# Substitutions in a minibinder against a PqqD family peptide chaperone

The target is the HPr-rel-A system PqqD family peptide chaperone from a Gammaproteobacteria bacterium.

Target sequence: MQKMWHCPSYDRFHLREWEDEFFLFDAASGDTHLLNALSMAILSLLKQRRLSVDGLIEKLPEAFGAVESPIKRDQLTGYLQQFEEMGLIVSSRSCD

Starting minibinder sequence: SKRLVDAIVTATVKRVDGIVTVTYVIRLEDGTVHTFTVIPPYDPAEEDRPIRRLLLLFSPGDEPYARVTVESRLKDPRSTQRVTVEIDD

Co-folded model of the target and the binder:
Amino acid sequence: MQKMWHCPSYDRFHLREWEDEFFLFDAASGDTHLLNALSMAILSLLKQRRLSVDGLIEKLPEAFGAVESPIKRDQLTGYLQQFEEMGLIVSSRSCD
Amino acid sequence: SKRLVDAIVTATVKRVDGIVTVTYVIRLEDGTVHTFTVIPPYDPAEEDRPIRRLLLLFSPGDEPYARVTVESRLKDPRSTQRVTVEIDD
Repeated sequence: MQKMWHCPSYDRFHLREWEDEFFLFDAASGDTHLLNALSMAILSLLKQRRLSVDGLIEKLPEAFGAVESPIKRDQLTGYLQQFEEMGLIVSSRSCD
Repeated sequence: SKRLVDAIVTATVKRVDGIVTVTYVIRLEDGTVHTFTVIPPYDPAEEDRPIRRLLLLFSPGDEPYARVTVESRLKDPRSTQRVTVEIDD
């Protein structure tokens, strides 16, 4: 079984792009998160479905029009842990 | 038109398992508080470089009503600065 990640609150966020950065405002908490393009791509993929770290590594190049992943596994795992701490995503274990 | 007000910004840098997160807390003179959380690109060679960042202040569901430029260095775990906030009227 592996850890799966999901962004169930994505549609609740108010998103504005400004000068290569993304401001993601959560009206429920009043918090604003400042994200780069990589972070937004991760969240967008996790809106669509639950994914593991491996699933994200596989899908991220497509989001950037690239052949190779823009991020190493260890770095991606760290991003996911921080996103969870920030309340942006949730984790679960896959049995299916 | 624009209106200029003073604010205090506190920047806190946390490091967990090789990931760096910067939190900016902006306190306006009227007591209003805005909190921003950022995961910057991490490069050990850049820890002492000043990073200037434009932050946009929002009310729920609306366009940004104000802007402020903040500065931090990843090497400084906590810093405080006085800044000028531009409020759009």

All structures here are predictions, and every verdict on binding is computed from their interfaces rather than measured.

## Variant 1: L56R and G61S

The binder's Leu56, in strand 4, becomes arginine, and its loop residue Gly61 becomes serine. Neither has assignable contacts, because the starting design, which is the first incumbent, cannot be placed reliably on the target.

Together the substitutions are expected to hurt, so they are dropped. The variant's placement is also uncertain, and the effects of the added charge and the lost glycine cannot be separated.

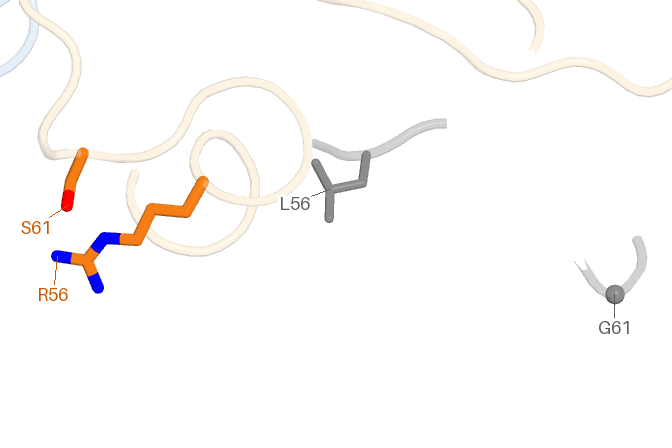
The L56R and G61S sites, with the old binder overlaid on the new pose, old side chains in gray and new ones in orange; target residues, blue in the close-ups, are too distant to appear here. These views use one predicted model apiece and draw its polar contacts as dashes; only those that persist from model to model count as bonds in the text.

## Variant 2: E63K

Lysine replaces the binder's Glu63, a loop residue whose partners are unknown at this stage. The charge reversal is expected to make little difference, and the incumbent stays. No dependable binding mode emerges to show what the lysine does.

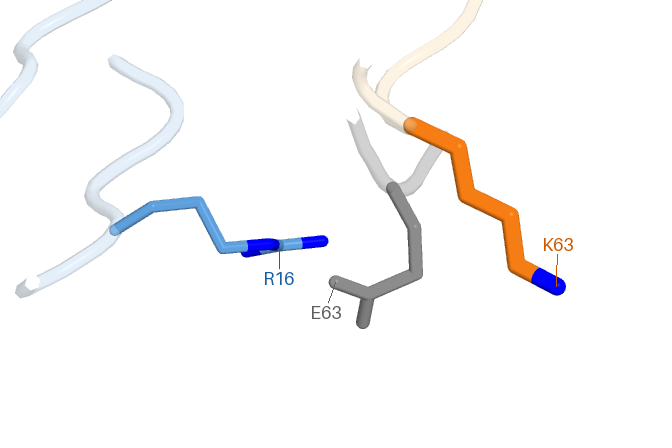
E63K on the binder, shown with target Arg16.

## Variant 3: R53M

Binder Arg53, in strand 4 and without established contacts, becomes methionine, which is long but uncharged. This is expected to hurt, and the arginine is retained. The complex remains unresolved, so it is only an inference from chemistry that the position benefits from a positive charge or hydrogen bond donors.

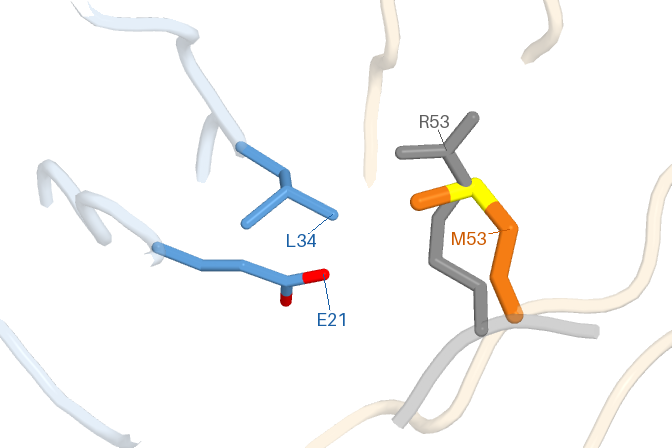
R53M, with Glu21 and Leu34 of the target.

## Variant 4: I39K and S59G

Two binder loop residues change, Ile39 to lysine and Ser59 to glycine. What they touch in the incumbent is uncertain.

The pair is expected to hurt and is set aside. No trustworthy contacts explain why. Putting a charge in place of a hydrophobic group could be costly, as could loosening a loop with glycine.

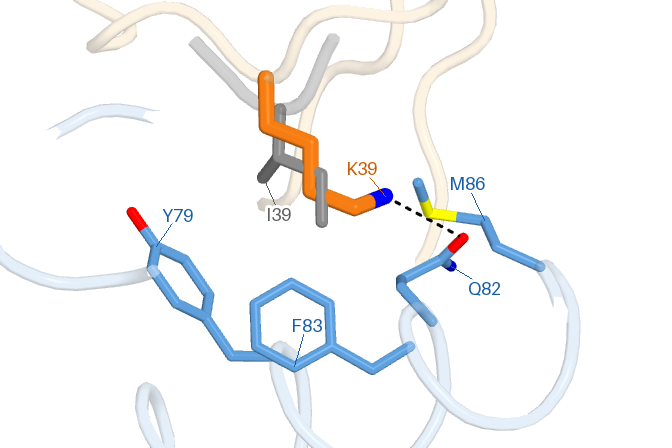
The I39K site alongside target Tyr79, Gln82, Phe83 and Met86.

## Variant 5: L55F and E63H

Phenylalanine takes the place of Leu55 in the binder's strand 4, while histidine replaces Glu63. Neither original residue has a known partner yet. The combination is expected to hurt, leaving the incumbent unchanged. With the docking still in doubt, this variant alone cannot show which substitution is responsible.

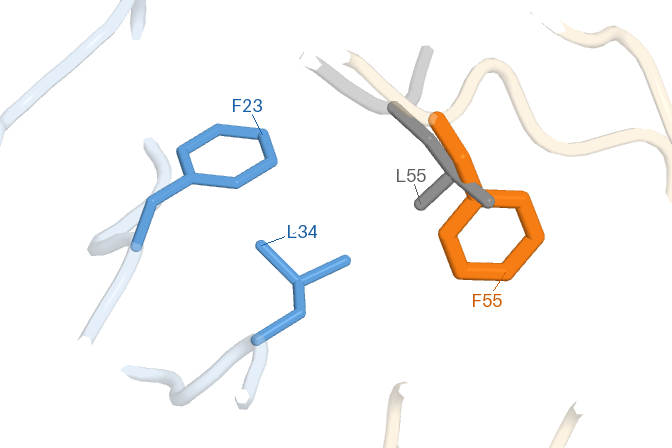
L55F in the double variant, with target Phe23 and Leu34.

## Variant 6: L55F

Here the binder's Leu55, its contacts still undefined, becomes phenylalanine while Glu63 is left alone. By itself, L55F is expected to hurt and is not kept.

It could therefore account for the preceding result without any contribution from E63H. A bulky, rigid ring may fit this position less well than leucine, although the modelled complex is too uncertain to confirm that.

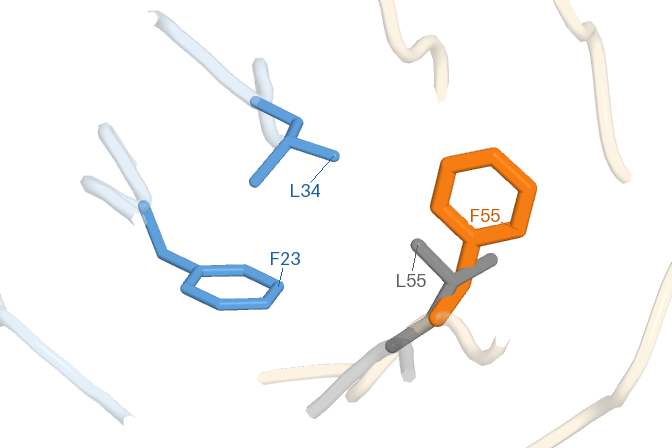
L55F as a single substitution, with target Phe23 and Leu34.

## Variant 7: E63R

The binder's Glu63, for which the incumbent offers no reliable contacts, now becomes arginine. Predicted binding is about the same, so glutamate stays.

Arg63 forms no lasting contact with the target. Taken with E63K, this suggests that a positive charge here does little for a binder that has yet to settle into place.

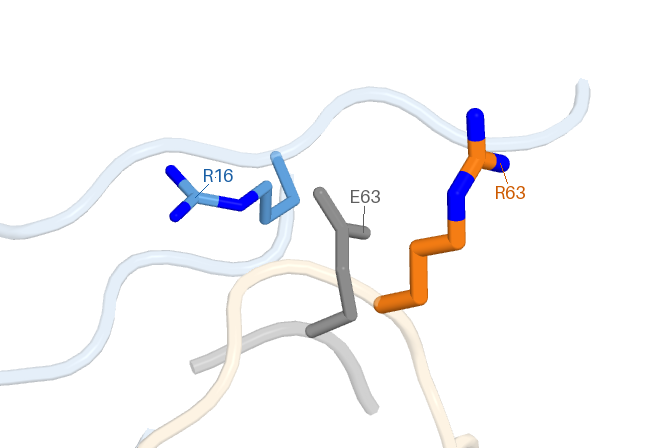
E63R, drawn with the target's Arg16.

## Variant 8: G61L

Leucine is introduced at binder Gly61, a loop position with no defined place against the target. The substitution is expected to hurt and is discarded.

The pose is again too doubtful to supply a reason. Both variants that replace Gly61 fare worse, which would fit a loop that needs glycine's backbone freedom, though only this one tests the position alone.

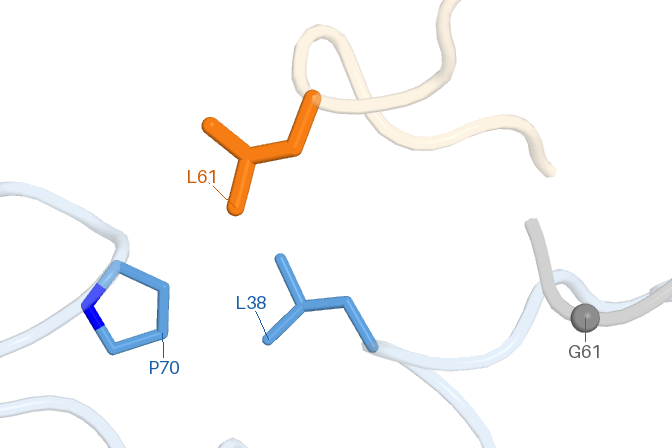
G61L with target Leu38 and Pro70, the old binder superimposed on the new pose.

## Variant 9: L56N

Binder Leu56, whose partners remain unassigned, gives way to asparagine, a polar residue of similar size. This is expected neither to help nor to hurt, and the starting design remains the incumbent.

Asn56 rests against target Phe23. Its similar size may let it stand in for leucine, but the contact brings no predicted advantage.

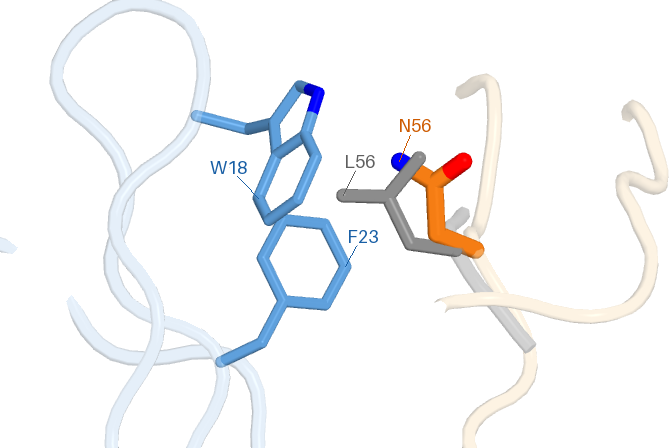
L56N beside Trp18 and Phe23 of the target.

## Variant 10: R15E and D17R

Two nearby binder charges are reversed: Arg15 in strand 1 becomes glutamate, and Asp17 in the following loop becomes arginine. The incumbent gives no firm picture of what either touches.

The pair is expected to help greatly, and this variant becomes the incumbent. Arg17 hydrogen bonds to Gln81 on a target helix, while Glu15 has no consistent target partner.

Net charge is unchanged, so the placement of the charges probably matters. Arginine offers reach and hydrogen bond donors that aspartate lacks, but removing Arg15 or Asp17 might also relieve an unfavorable interaction. The credit belongs to the pair, and both are carried forward.

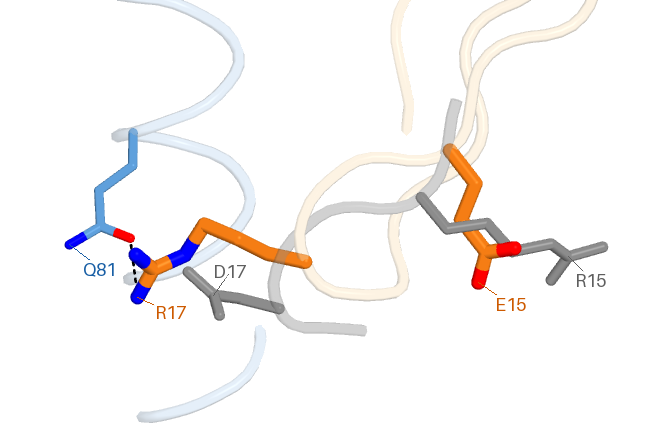
R15E and D17R, shown with target Gln81.

## Variant 11: I19E

Ile19, in the binder's strand 2, lies against the target's helical residues Gly78, Tyr79 and Gln82. Replacing it with glutamate is expected to hurt, so isoleucine stays.

Glu19 still meets Gly78 and Tyr79 and has a backbone hydrogen bond with Gln82. Elsewhere, binder Lys14 gains a salt bridge to target Glu85 and binder Phe58 reaches target Arg16, while binder Phe36 loses target Leu34.

Glycine leaves an exposed patch of helix that a nonpolar side chain can cover. A carboxylate must shed water to lie there, a cost that probably outweighs the new polar contacts.

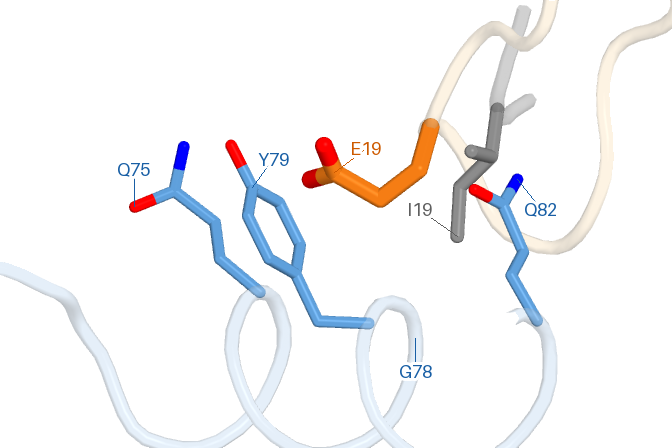
I19E among target Gln75, Gly78, Tyr79 and Gln82.

## Variant 12: I51V

Ile51 in the binder's strand 4 makes no persistent contact with the target. Shortening it to valine is expected to leave binding much as it is, and the incumbent stands. Val51 is equally uninvolved, as seems reasonable for a conservative change outside the contact surface.

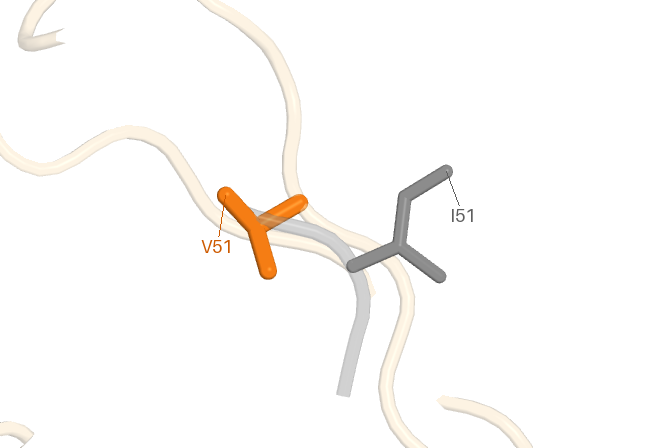
I51V, with the old binder overlaid on the new pose and no target residue near enough to draw.

## Variant 13: R52L and L55V

In the binder's strand 4, Arg52 becomes leucine and Leu55 becomes valine. The incumbent's Arg52 forms a salt bridge with target Glu21, and its Leu55 sits against target Trp18 and Phe23.

These substitutions are expected to hurt, and neither is adopted. Both new side chains lack a stable target contact, and the binder shifts. Its Thr35 loses a backbone hydrogen bond with target Thr32, and its Phe36 leaves target Phe23 and Leu34. Binder Lys14, Ile19 and Asp62 pick up target Glu85, Gln75 and His14, respectively, evidently without making up the loss.

Leucine cannot form a salt bridge and valine has less reach than leucine, so either substitution could unseat the strand.

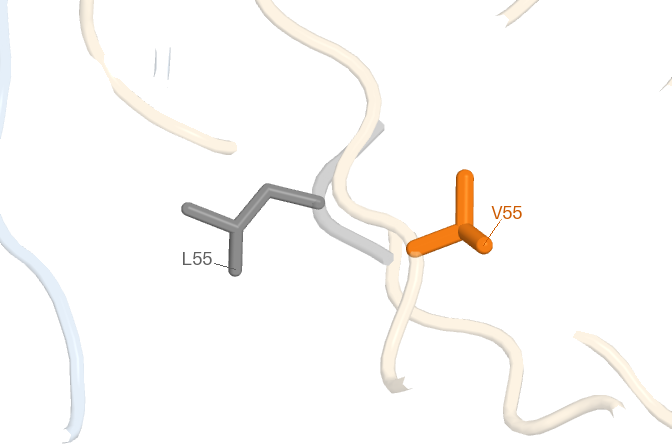
The L55V site with the old binder superimposed on the new pose; no target residue lies close enough to be shown.

## Variant 14: D62G

The binder's loop residue Asp62, linked to target Arg16 by a backbone hydrogen bond, becomes glycine. Removing this side chain is expected to help a great deal, and D62G joins R15E and D17R in the new incumbent.

Gly62 only grazes target His14 and Phe25. Nearby, however, binder Phe58 gains packing against target Arg16 and Thr32, while the hydrogen bond from binder Thr21 to target Gln82 disappears. The benefit is probably indirect: a smaller, more flexible residue may let the loop seat Phe58 more fully.

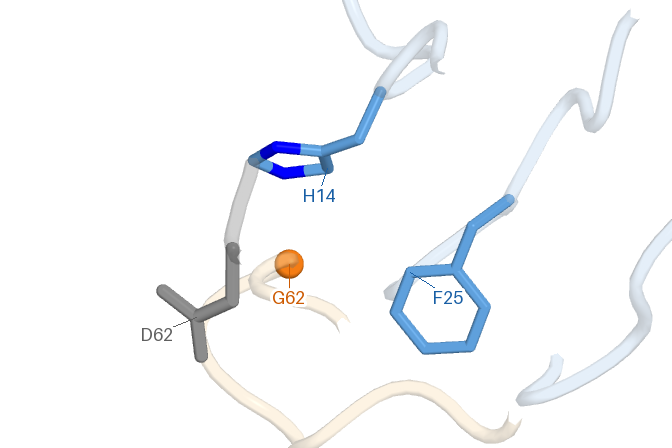
D62G with target His14 and Phe25, the old binder overlaid on the new pose.

## Variant 15: F58S

Serine replaces binder Phe58, whose ring extends from strand 4 to nestle among target Arg16, Phe23, Phe25 and Thr32. The change is expected to hurt severely, and phenylalanine is retained.

The binder can no longer be docked with confidence. A small hydroxyl group cannot cover the aromatic and aliphatic surfaces that the ring does, which suggests that Phe58 anchors the binder on the target's strands.

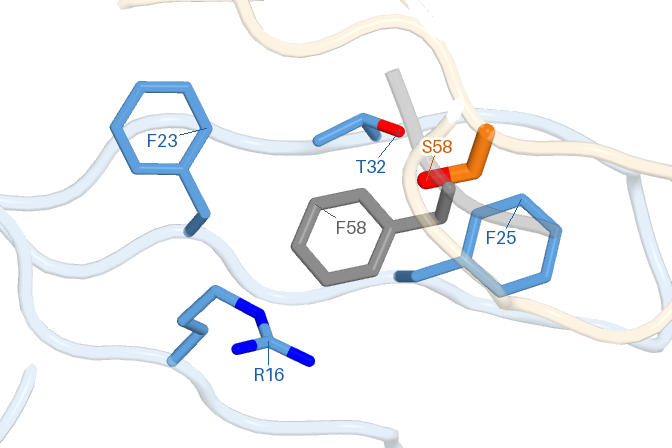
F58S amid target Arg16, Phe23, Phe25 and Thr32.

## Variant 16: F36V

Phe36, in the binder's strand 3, contacts target Phe23, Thr32 and Leu34. Exchanging it for valine is expected to help, and the incumbent now carries F36V as well.

Val36 keeps only the contact with Thr32, and binder Leu55 also loses its packing on target Leu34, so the contacts do not explain the gain. One possibility is that valine, which favors strand geometry, supports backbone pairing with the target or eases crowding there.

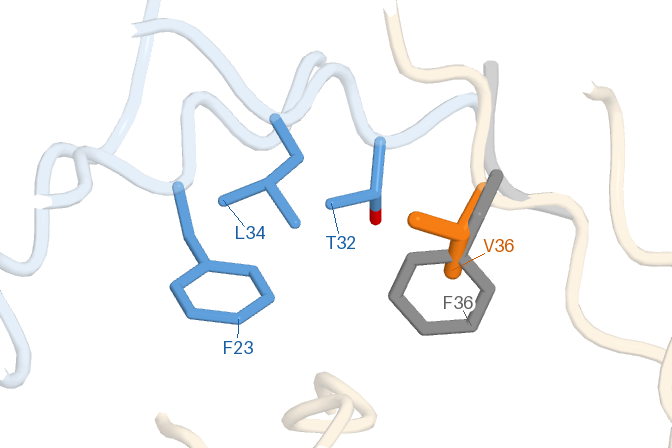
F36V with the target's Phe23, Thr32 and Leu34.

## Variant 17: L55V and P60Y

Binder Leu55 becomes valine, and the loop residue Pro60 becomes tyrosine. In the incumbent, Leu55 leans on target Phe23, while Pro60 just brushes target Phe25 and Ala27.

This combination is expected to hurt badly and is rejected. Val55 makes only glancing contact with target Trp18, Glu19, Phe23 and Leu34, and Tyr60 finds no regular partner.

The binder also moves. Its Val16 gains target Gln82, and its Arg17 gains packing on target Thr77 and a salt bridge to target Asp74. Meanwhile, binder Ile19 and Thr21 lose target Gln82, and binder Arg53 loses its salt bridge with target Glu21.

Both variants containing L55V shift the pose, hinting that valine is too short here. Neither isolates it, however, and replacing a rigid proline with a large ring could also disturb the loop.

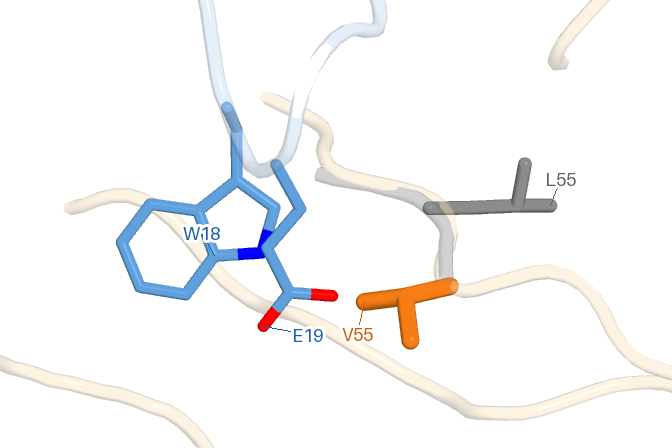
L55V with target Trp18 and Glu19, the old binder superimposed on the new pose.

## Variant 18: P60E

Glutamate replaces binder Pro60, which lightly touches target Phe25 and Ala27. No appreciable change in binding is expected, and the incumbent is kept.

Glu60 skims the same residues, probably leaving its charge in water at the edge of the interface. Proline thus seems dispensable, which points to the tyrosine, L55V or both as the source of the preceding loss.

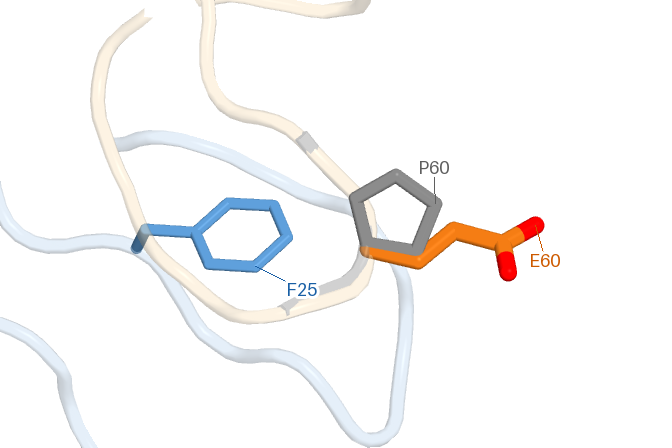
P60E next to target Phe25.

## The final design and what the target wants

The best design overall is variant 16, which carries R15E, D17R, F36V and D62G. Its interface is modelled with confidence, and it is predicted to bind far better than the start.

Final sequence: SKRLVDAIVTATVKEVRGIVTVTYVIRLEDGTVHTVTVIPPYDPAEEDRPIRRLLLLFSPGGEPYARVTVESRLKDPRSTQRVTVEIDD

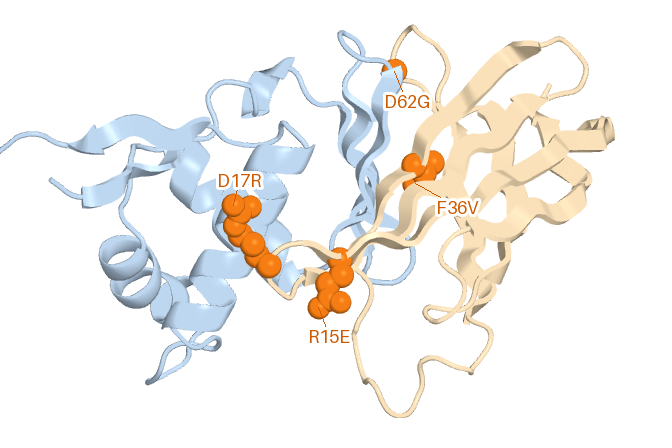
The whole final complex, with the target in pale blue, the binder in pale orange and the side chains that differ from the start as orange spheres.

The predictions favor a binder that pairs with a target strand and covers the surfaces on either side. Binder Thr35 and Thr37 make backbone hydrogen bonds to the strand bearing target Thr32 and Leu34, while binder Val36 and Val38 pack against it. At position 36, compact valine is preferred to phenylalanine despite touching less.

On the target's strands, the clearest preference is for a large hydrophobic side chain like Phe58, set against target Arg16, Phe23, Phe25 and Thr32. Binder Leu54 covers target Trp18, and binder Leu55 and Leu56 cover target Phe23. Salt bridges flank this patch, from binder Arg53 to target Glu21 and from binder Glu63 to target Arg16. The first may explain the cost of R53M. The tolerance of L56N, E63K and E63R is seen only in the poorly placed starting design and may not carry over.

On the target's helical surface, the models favor nonpolar packing, with binder Ile19 against Gly78, Tyr79 and Gln82, and binder Ile39 against Phe83 and Met86. In and around the binder's loops, they favor Glu15 together with Arg17, and glycine at positions 61 and 62.

The predictions argue against a small polar residue at binder position 58, a negative charge at 19, phenylalanine at 55, leucine at 61 and methionine in place of Arg53. Valine at 55, lysine at 39 and arginine at 56 are also suspect, though each appears only alongside another substitution.